The target is UPF0125 protein SAMN05216417_105104, from Pseudomonadota.

Target sequence: MKVPALNIDIEVVYALPEKQIVRQMNLPEGTTAEQAVKLSGILPQFPEIDLLKNRLGVYGKLVPPATILCNRDRVEIYRPLRVDPKENRRKRAKSR

Starting nanobody, numbered sequentially along the chain: QVQLVESGGGLVQTGDSLRLSCAASGRTSSIYAMGWFRQAPGKERELVAAIGWKSGIAYYADFAKGRFTISRDNAKNMLYLRMSSLKPEDTAVYYCAALLAPSPDDPSTIKIYWGQGTQVTVSS

This is the structural model for those sequences.
């Protein structure tokens, strides 16, 4: 018998206000959160996502992008933190 | 559905270069990305590099940066991996993979098709 490929089943999700976008993937053991996101095809479909700004989570807890995933992990692409009113005023003034 | 055939593997010496090719055929219209993975004896299959099929934007695993170059030719449905400065630890079976956009019937699932693999052996 051949040595079985050790794969994991994972989801990558991106939450929108009224729905969530889900990509289910079967990837090799050792895949990182960043790799799963990059392989998911979500980034081209949602150009507002920038991994320098959007944090990644696994089951509600923030994780580094290099985190090695486990079977049945759910990788979450979080929207950026809510803009506080002071930052919003500065942003509008700059973008005129 | 999608068939992938790798070629270009072989036995080379430390420091050599090698170019792998992968021909994709069948129902290729849904491919949004392709990539190279490798599996050394006793290790998990690991990502080497991936490339967006239309965009041409590449991602590399850390061990591949600076030594390997992924590229593609959309018109010919060909994927390439140029490997340079090869080391014995690069010895592995290299697999081509195609990642297909979800279909309407199964809108969350990414299907991944794999080639048979091509052996690369780097002697010291």

All structures and binding effects here are computational predictions, with no experimental measurement behind them.

Design 1: What do G52I in CDR2 and T109L in CDR3 do to the starting nanobody?

Result: Predicted affinity is higher. Gly52 has no lasting contact, whereas Ile52 reaches the target's Pro44, a suitable nonpolar partner. Leu109 rests against target Gln24, giving up threonine's hydrogen bond to it. Elsewhere, the binder's Arg45 and Ile112 pick up target Ala5 and Leu27, while its Tyr59 loses target Gln35. Added packing may explain the gain, though neither mutation is isolated. This design becomes the current lead.

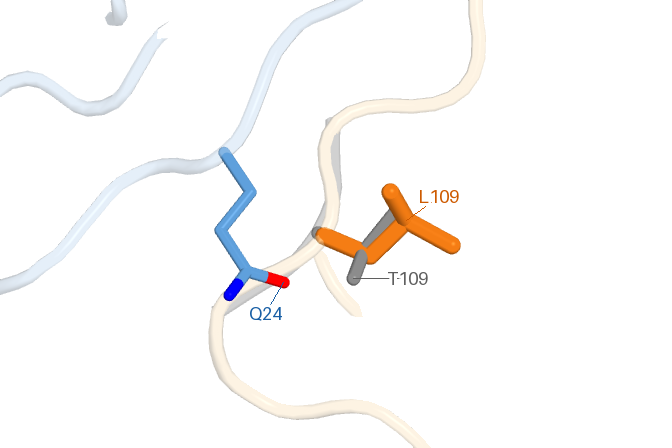
T109L beside target Gln24, with the old side chain gray, the new one orange and target residues blue. Throughout, dashed lines are the polar contacts of just the one model drawn; a bond that most other predictions lack is treated as absent in the text.

Design 2: How does the current lead respond to I52W and Y59P, both in CDR2?

Result: Computed binding goes down sharply, and no reliable complex is predicted. In the lead, Ile52 touches target Pro44 and Tyr59 lies against target Lys38. Tryptophan may be too bulky, while proline removes the aromatic ring and constrains the backbone. Neither mutation is kept.

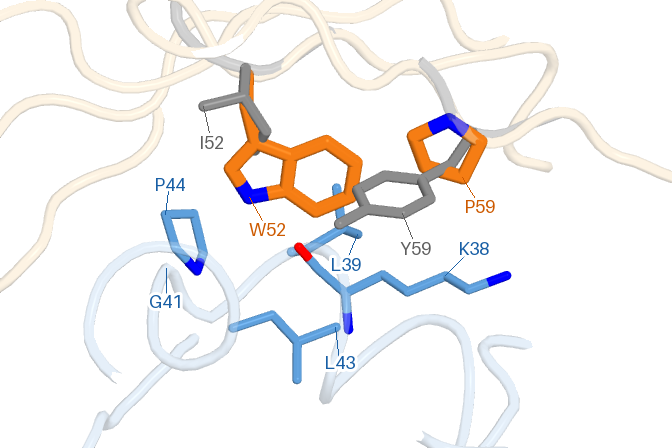
I52W and Y59P overlaid on the lead's pose, near target Lys38, Leu43 and Pro44.

Design 3: What happens with S108N and I112V in CDR3?

Result: Predicted affinity is essentially unchanged. Like serine, Asn108 touches target Val22 and Gln24 and forms a main-chain hydrogen bond with Gln24, a bond that needs no particular side chain. The shorter Val112 only grazes target Asn26 and Leu27, where isoleucine sat against Leu27, while the binder's Ile110 gains target Ser40. The current lead stays.

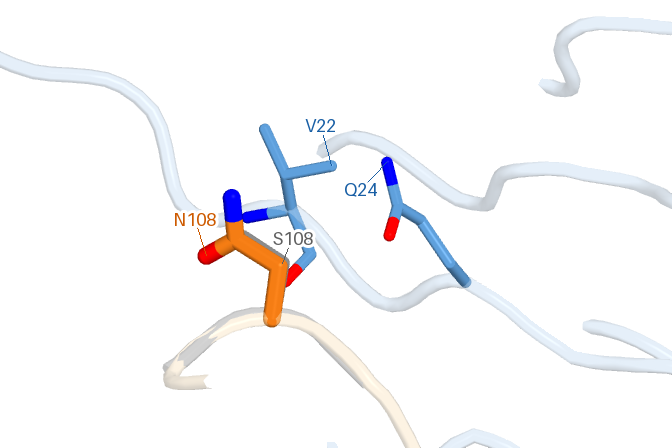
S108N beside target Val22 and Gln24.

Design 4: What is the effect of Y59K in CDR2 together with L109P in CDR3?

Result: The predicted effect is strongly negative, with no dependable binding pose. Lysine at 59 would put a positive charge beside target Lys38, where tyrosine offered a flat surface. Proline replaces the leucine touching target Gln24 and could distort the neighboring main-chain hydrogen bonds. Both mutations are dropped.

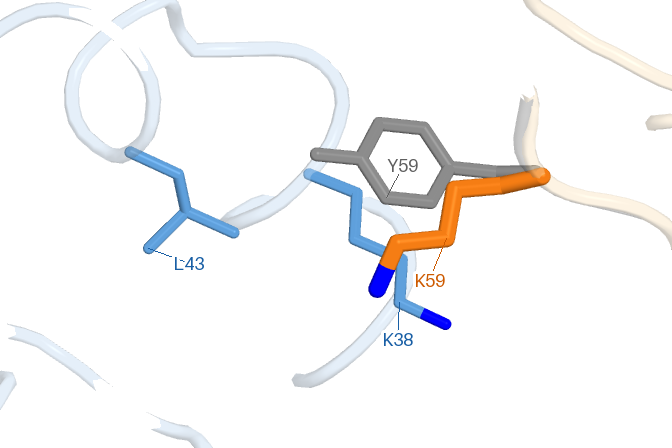
Y59K overlaid on the lead's pose, near target Lys38 and Leu43.

Design 5: How do Y59T in CDR2 and P102L in CDR3 fare?

Result: The pair is computed to be highly unfavorable, and the nanobody cannot be placed with confidence. Threonine may be too short to replace Tyr59 against target Lys38. The binder's Pro102 touches target Arg23, and leucine could loosen a loop shape that proline holds. The current lead is retained.

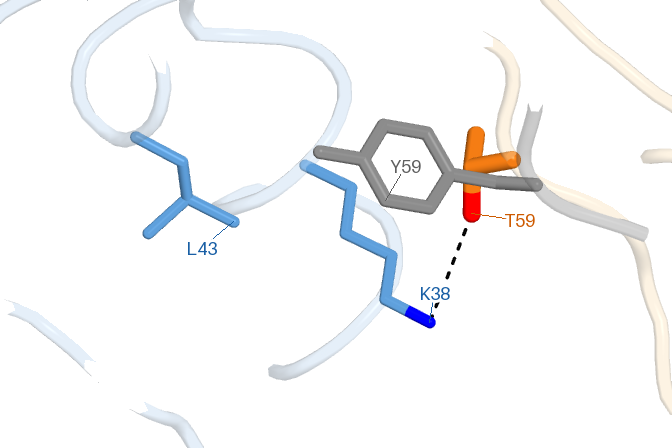
Y59T near target Lys38 and Leu43.

Design 6: What follows from Y59W in CDR2 and I110T in CDR3?

Result: Predicted affinity is much lower, and the pose becomes uncertain. Tryptophan keeps an aromatic ring for target Lys38, but a larger one. The lead's Ile110 lies against target Arg23 and Met25 and shares a backbone hydrogen bond with Gln24; threonine offers less nonpolar surface there. Either mutation could be responsible, and neither carries forward.

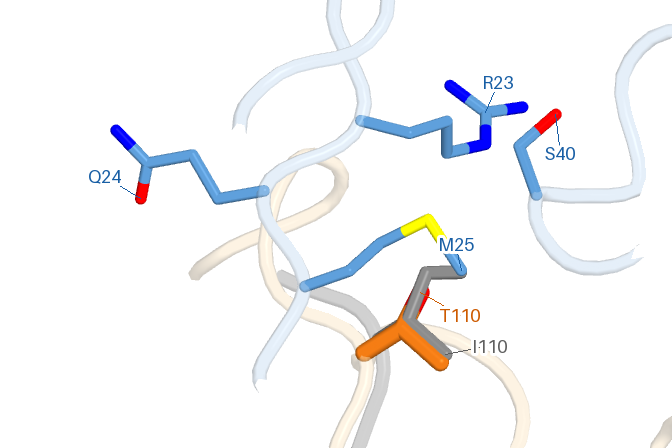
I110T among target Arg23, Gln24, Met25 and Ser40.

Design 7: How does binding respond to L99Y and S108R in CDR3?

Result: Computed binding falls steeply, leaving no trustworthy complex. The binder's Leu99 makes a hydrophobic contact with target Leu39, which a larger, more polar tyrosine may not fit. Arginine brings length and charge to the spot where Ser108 sits close to target Val22 and Gln24. The current lead stands.

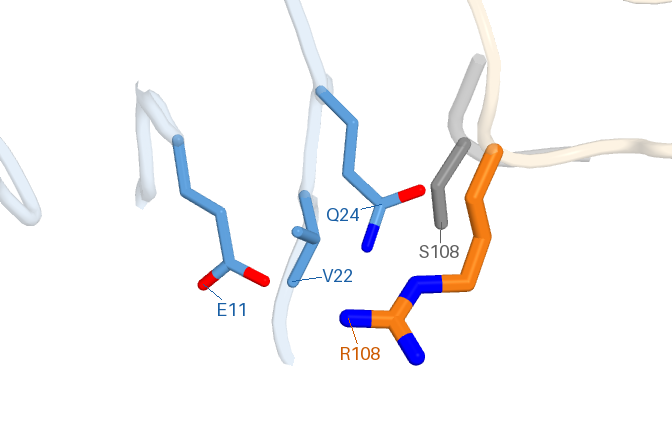
S108R with target Glu11, Val22 and Gln24.

Design 8: What comes of Y32R in CDR1 and S108P in CDR3?

Result: The predicted effect is large and negative. The lead's Tyr32 hydrogen-bonds to the backbone of target Leu39 and touches Ser40 and Gly41. Arg32 bonds to the Ser40 backbone instead, but approaches the like charge of target Arg23. Pro108 loses serine's main-chain bond to target Gln24 and its contact with Val22. Other contacts shift too, with the binder's Pro102 leaving Arg23. Repulsion and the lost bond plausibly both contribute, and the pair is discarded.

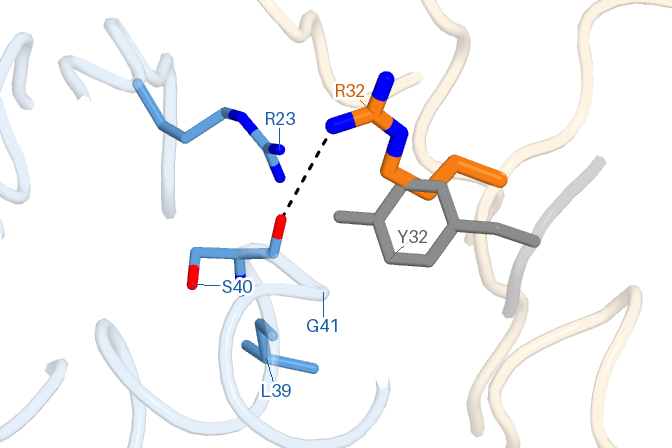
Y32R near target Arg23, Leu39, Ser40 and Gly41.

Design 9: What do P102G and S108T, both in CDR3, do?

Result: Predicted affinity drops a long way, and no convincing pose emerges. Glycine removes the proline ring that touches target Arg23 and makes the loop more flexible. Threonine adds a branch where Ser108 meets target Val22 and Gln24. Both replacements of Pro102 accompany large losses, which hints that it matters, though neither comes alone. The current lead remains.

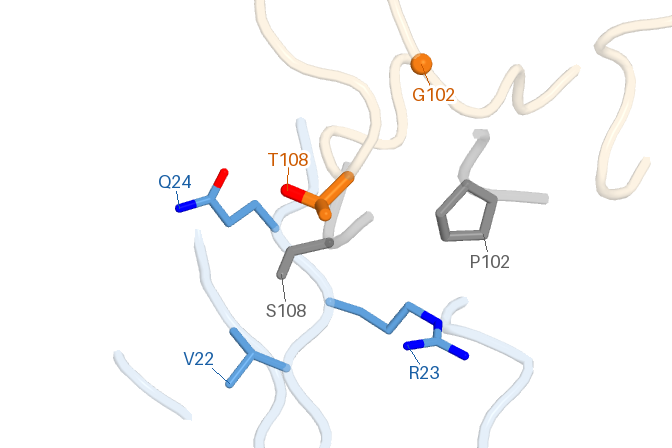
S108T and P102G beside target Val22, Arg23 and Gln24.

Design 10: What is the outcome of Y32H in CDR1 with L109N in CDR3?

Result: Computed binding goes up. His32 hydrogen-bonds to the backbone of both target Leu39 and Ser40, where tyrosine bonded only to Leu39. Its compact polar ring seems well suited to these backbone groups. Asn109 only brushes target Gln24, which leucine rested against.

The surroundings also adjust. The binder's Ile52 moves from target Pro44 to Leu39, its Ile57 takes up Pro44, and its Pro107 meets Arg23, while framework Glu44 and Arg45 lose packing with target Glu29 and Pro28. Histidine is the more obvious explanation, but is not isolated. Both mutations enter the current lead.

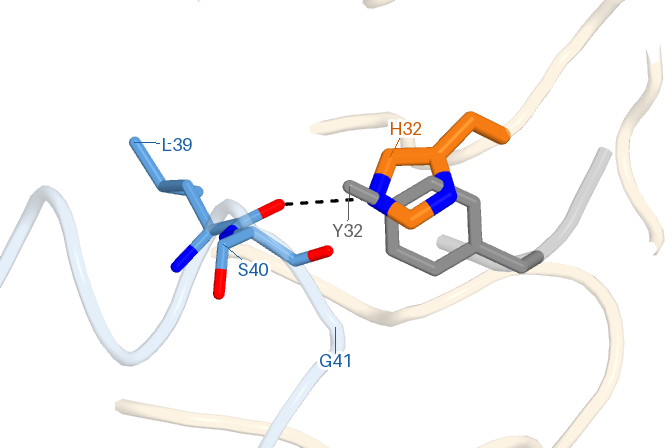
Y32H beside target Leu39, Ser40 and Gly41.

Design 11: How do S55V in CDR2 and P107L in CDR3 affect the current lead?

Result: The predicted effect is positive. Ser55 hardly reaches target Pro44, whereas Val55 settles against it, matching one nonpolar surface with another. Leu107 keeps proline's contact with target Arg23 and may suit the hydrocarbon part of that side chain. The contacts point more clearly to valine, although the mutations arrive together. This design is now the current lead.

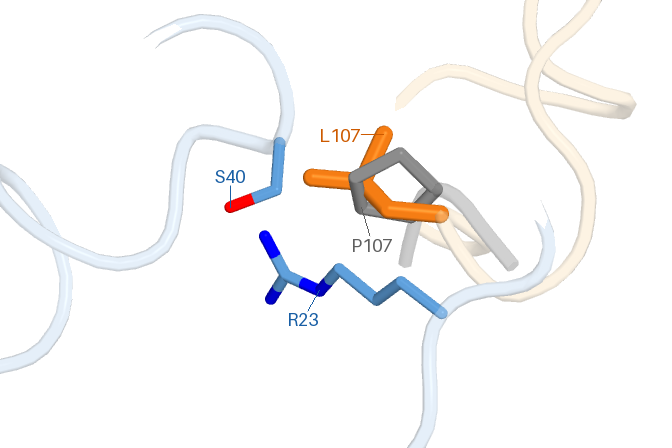
P107L near target Arg23 and Ser40.

Design 12: What happens when I52N in CDR2 joins L99F in CDR3?

Result: Predicted affinity is far lower, with no reliable placement on the target. The lead's Ile52 now only skims target Lys38, Leu39 and Gly41, so direct contacts say little about asparagine there. Leu99 rests on target Leu39, and phenylalanine, like tyrosine earlier, may crowd that contact. Neither mutation is adopted.

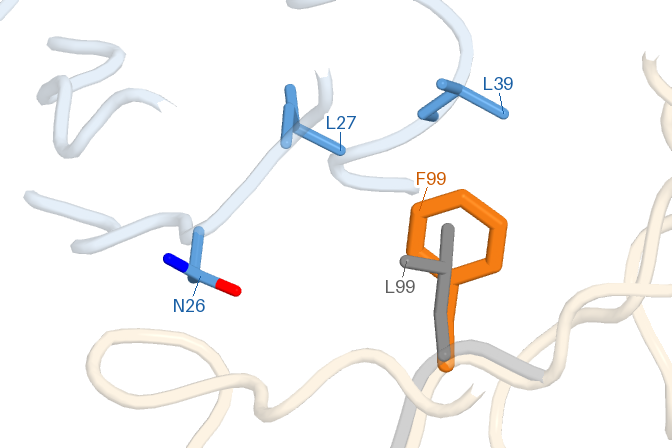
L99F overlaid on the lead's pose, near target Asn26, Leu27 and Leu39.

Design 13: What is the effect of A33F in CDR1 and L107P in CDR3?

Result: This combination is computed to be very unfavorable, and its pose is unresolved. The binder's Ala33 has no persistent target contact, while Leu107 touches target Arg23. Proline at 107 is compatible with a predicted complex in earlier leads, so suspicion falls on Phe33, whose bulk might disturb neighboring His32 or the nanobody's own packing. The current lead is kept.

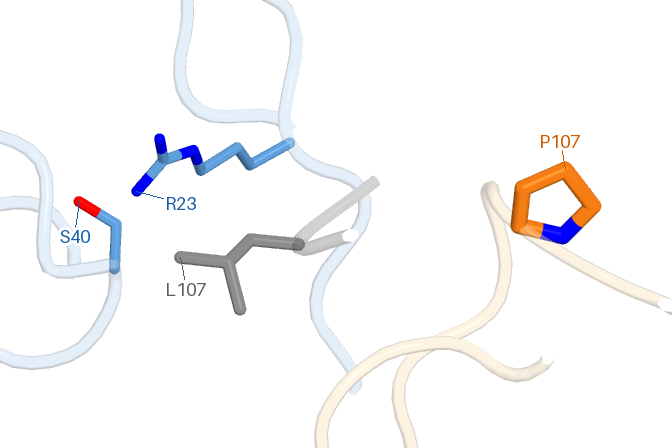
L107P overlaid on the lead's pose, near target Arg23 and Ser40.

Design 14: How do A101S and N109T in CDR3 compare with the current lead?

Result: Computed binding stays about level. Neither alanine nor serine at 101 holds a contact with the target, and Thr109 grazes target Gln24 just as asparagine does. Modest changes at these peripheral positions appear to matter little. The lead does not change.

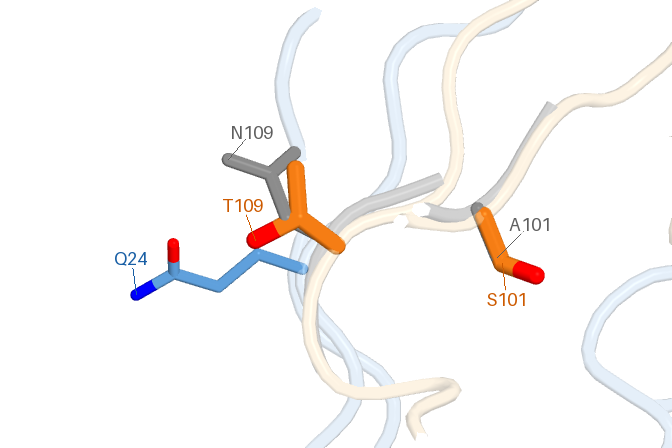
N109T and A101S, shown with target Gln24.

Design 15: What do I57F and Y59R in CDR2 bring?

Result: The predicted effect is heavily negative, and no credible complex forms. In the lead, Ile57 touches target Pro44, and Tyr59 lies against target Lys38 and Leu43. Phenylalanine changes the shape presented to Pro44, while arginine trades a ring for a positive charge that Lys38 could repel. Both are set aside.

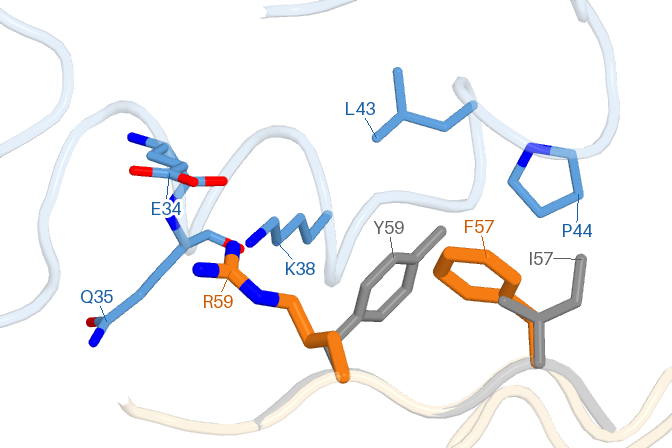
Y59R and I57F overlaid on the lead's pose, near target Lys38, Leu43 and Pro44.

Design 16: How does the current lead take I110E and I112Q in CDR3?

Result: Computed binding goes down greatly, and the binding mode is uncertain. The lead's Ile110 forms main-chain hydrogen bonds with target Gln24 and Asn26 and touches Met25 and Ser40. Its Ile112 contacts Asn26 and also bonds to it through the backbone. Isoleucine favors such an extended, strand-like arrangement, and polar replacements may weaken it, with glutamate also placing a charge beside Met25. Neither is retained.

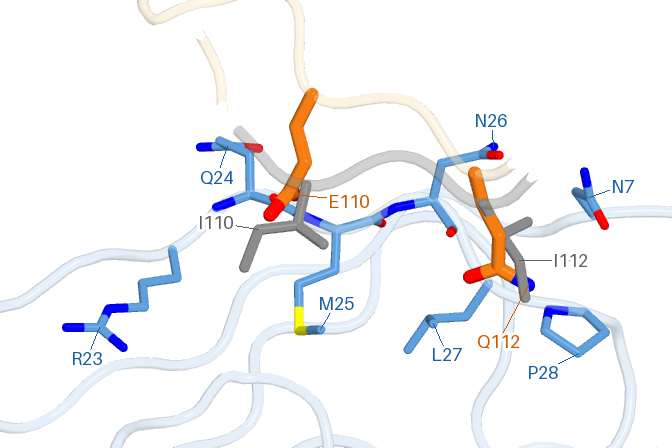
I110E and I112Q overlaid on the lead's pose, along target Arg23 to Pro28.

Design 17: What results from S108P and I112V in CDR3?

Result: Predicted affinity is much lower. Pro108 and Val112 keep the backbone hydrogen bonds to target Gln24 and Asn26, respectively, although valine loses isoleucine's packing against Asn26. That small change does not readily explain so large a drop. Since I112V appears in the neutral design 3 and S108P in the unfavorable design 8, backbone strain from proline is a reasonable guess. The current lead holds.

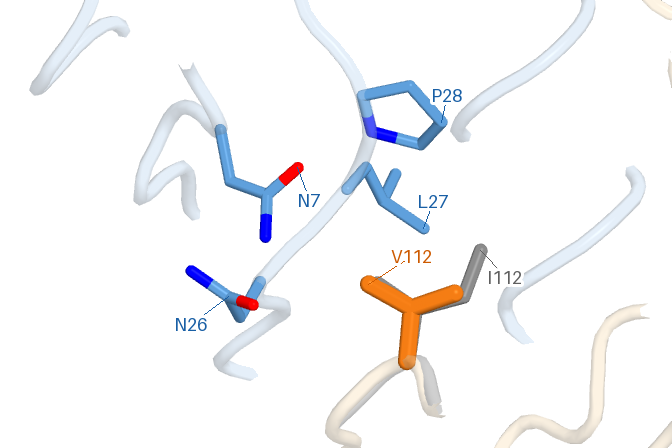
I112V near target Asn26, Leu27 and Pro28.

Design 18: What changes with H32N in CDR1 and N109T in CDR3?

Result: The pair is computed to be unfavorable. Asn32 keeps histidine's hydrogen bond to the backbone of target Ser40 but loses the one to Leu39. Thr109, like asparagine, scarcely meets target Gln24, and the binder's Ile52 regains target Pro44. Because N109T is part of the neutral design 14, the lost bond at position 32 is the likelier cause. Both mutations are left behind.

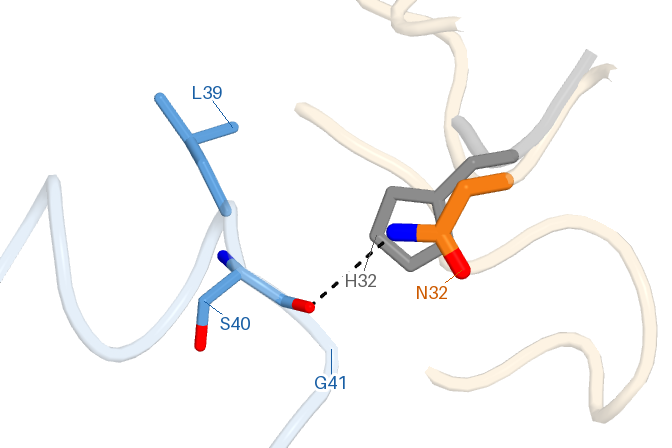
H32N beside target Leu39, Ser40 and Gly41.

Design 19: How do Y59G in CDR2 and I112V in CDR3 play out?

Result: Computed binding drops severely, and no pose can be trusted. Glycine removes the whole side chain that Tyr59 lays against target Lys38 and Leu43, while valine shortens the one touching target Asn26. Other designs with Val112 still give a predicted complex, which points toward the missing tyrosine. The current lead is unchanged.

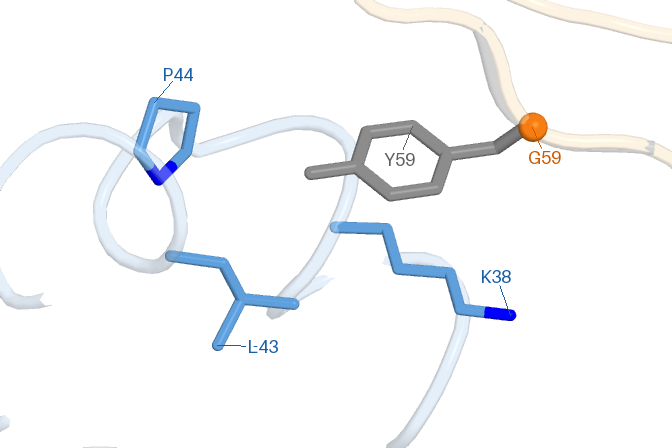
Y59G overlaid on the lead's pose, near target Lys38, Leu43 and Pro44.

The best overall is design 11, which differs from the start by Y32H, G52I, S55V, P107L and T109N. Its predicted affinity is far higher than the starting nanobody's, and its interface is modelled with confidence.

Final sequence: QVQLVESGGGLVQTGDSLRLSCAASGRTSSIHAMGWFRQAPGKERELVAAIIWKVGIAYYADFAKGRFTISRDNAKNMLYLRMSSLKPEDTAVYYCAALLAPSPDDLSNIKIYWGQGTQVTVSS

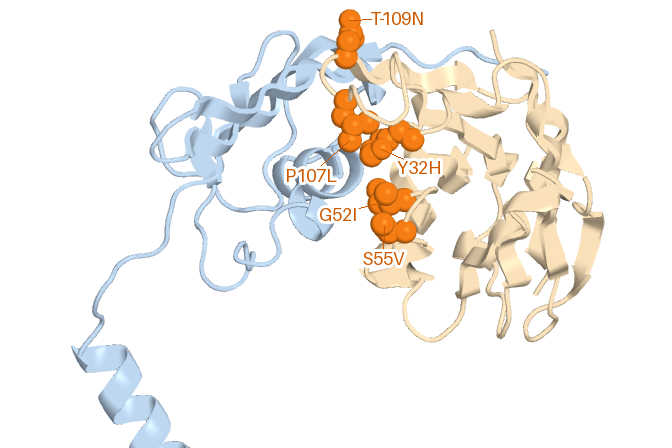
The final complex, with the target pale blue, the binder pale orange and side chains that differ from the start as orange spheres.

For this target, the predictions favor a CDR3 that runs along the Arg23 to Asn26 strand, with main-chain hydrogen bonds from binder positions 108, 110 and 112. They favor a small polar residue at 108, isoleucines at 110 and 112, and leucine at 107 against target Arg23, with Pro102 retained. Positions 101 and 109 appear to accept modest changes.

Around the target's Lys38 to Pro44 segment, the predictions favor histidine at 32 for the Leu39 and Ser40 backbone, leucine at 99 against Leu39, and tyrosine at 59 against Lys38 and Leu43. Aliphatic side chains suit 55 and 57 against Pro44, with Ile52 nearby. Framework Phe37, Arg45, Leu47 and Trp114, none of them varied, complete the interface at target Val3, Ala5, Pro28 and Gln35.

The changes to avoid are inferred from paired mutations: replacing Tyr59 or Pro102, proline at 108 or 109, polar residues at 110, large aromatics at 33, 52 or 99, and added positive charge near target Arg23 or Lys38.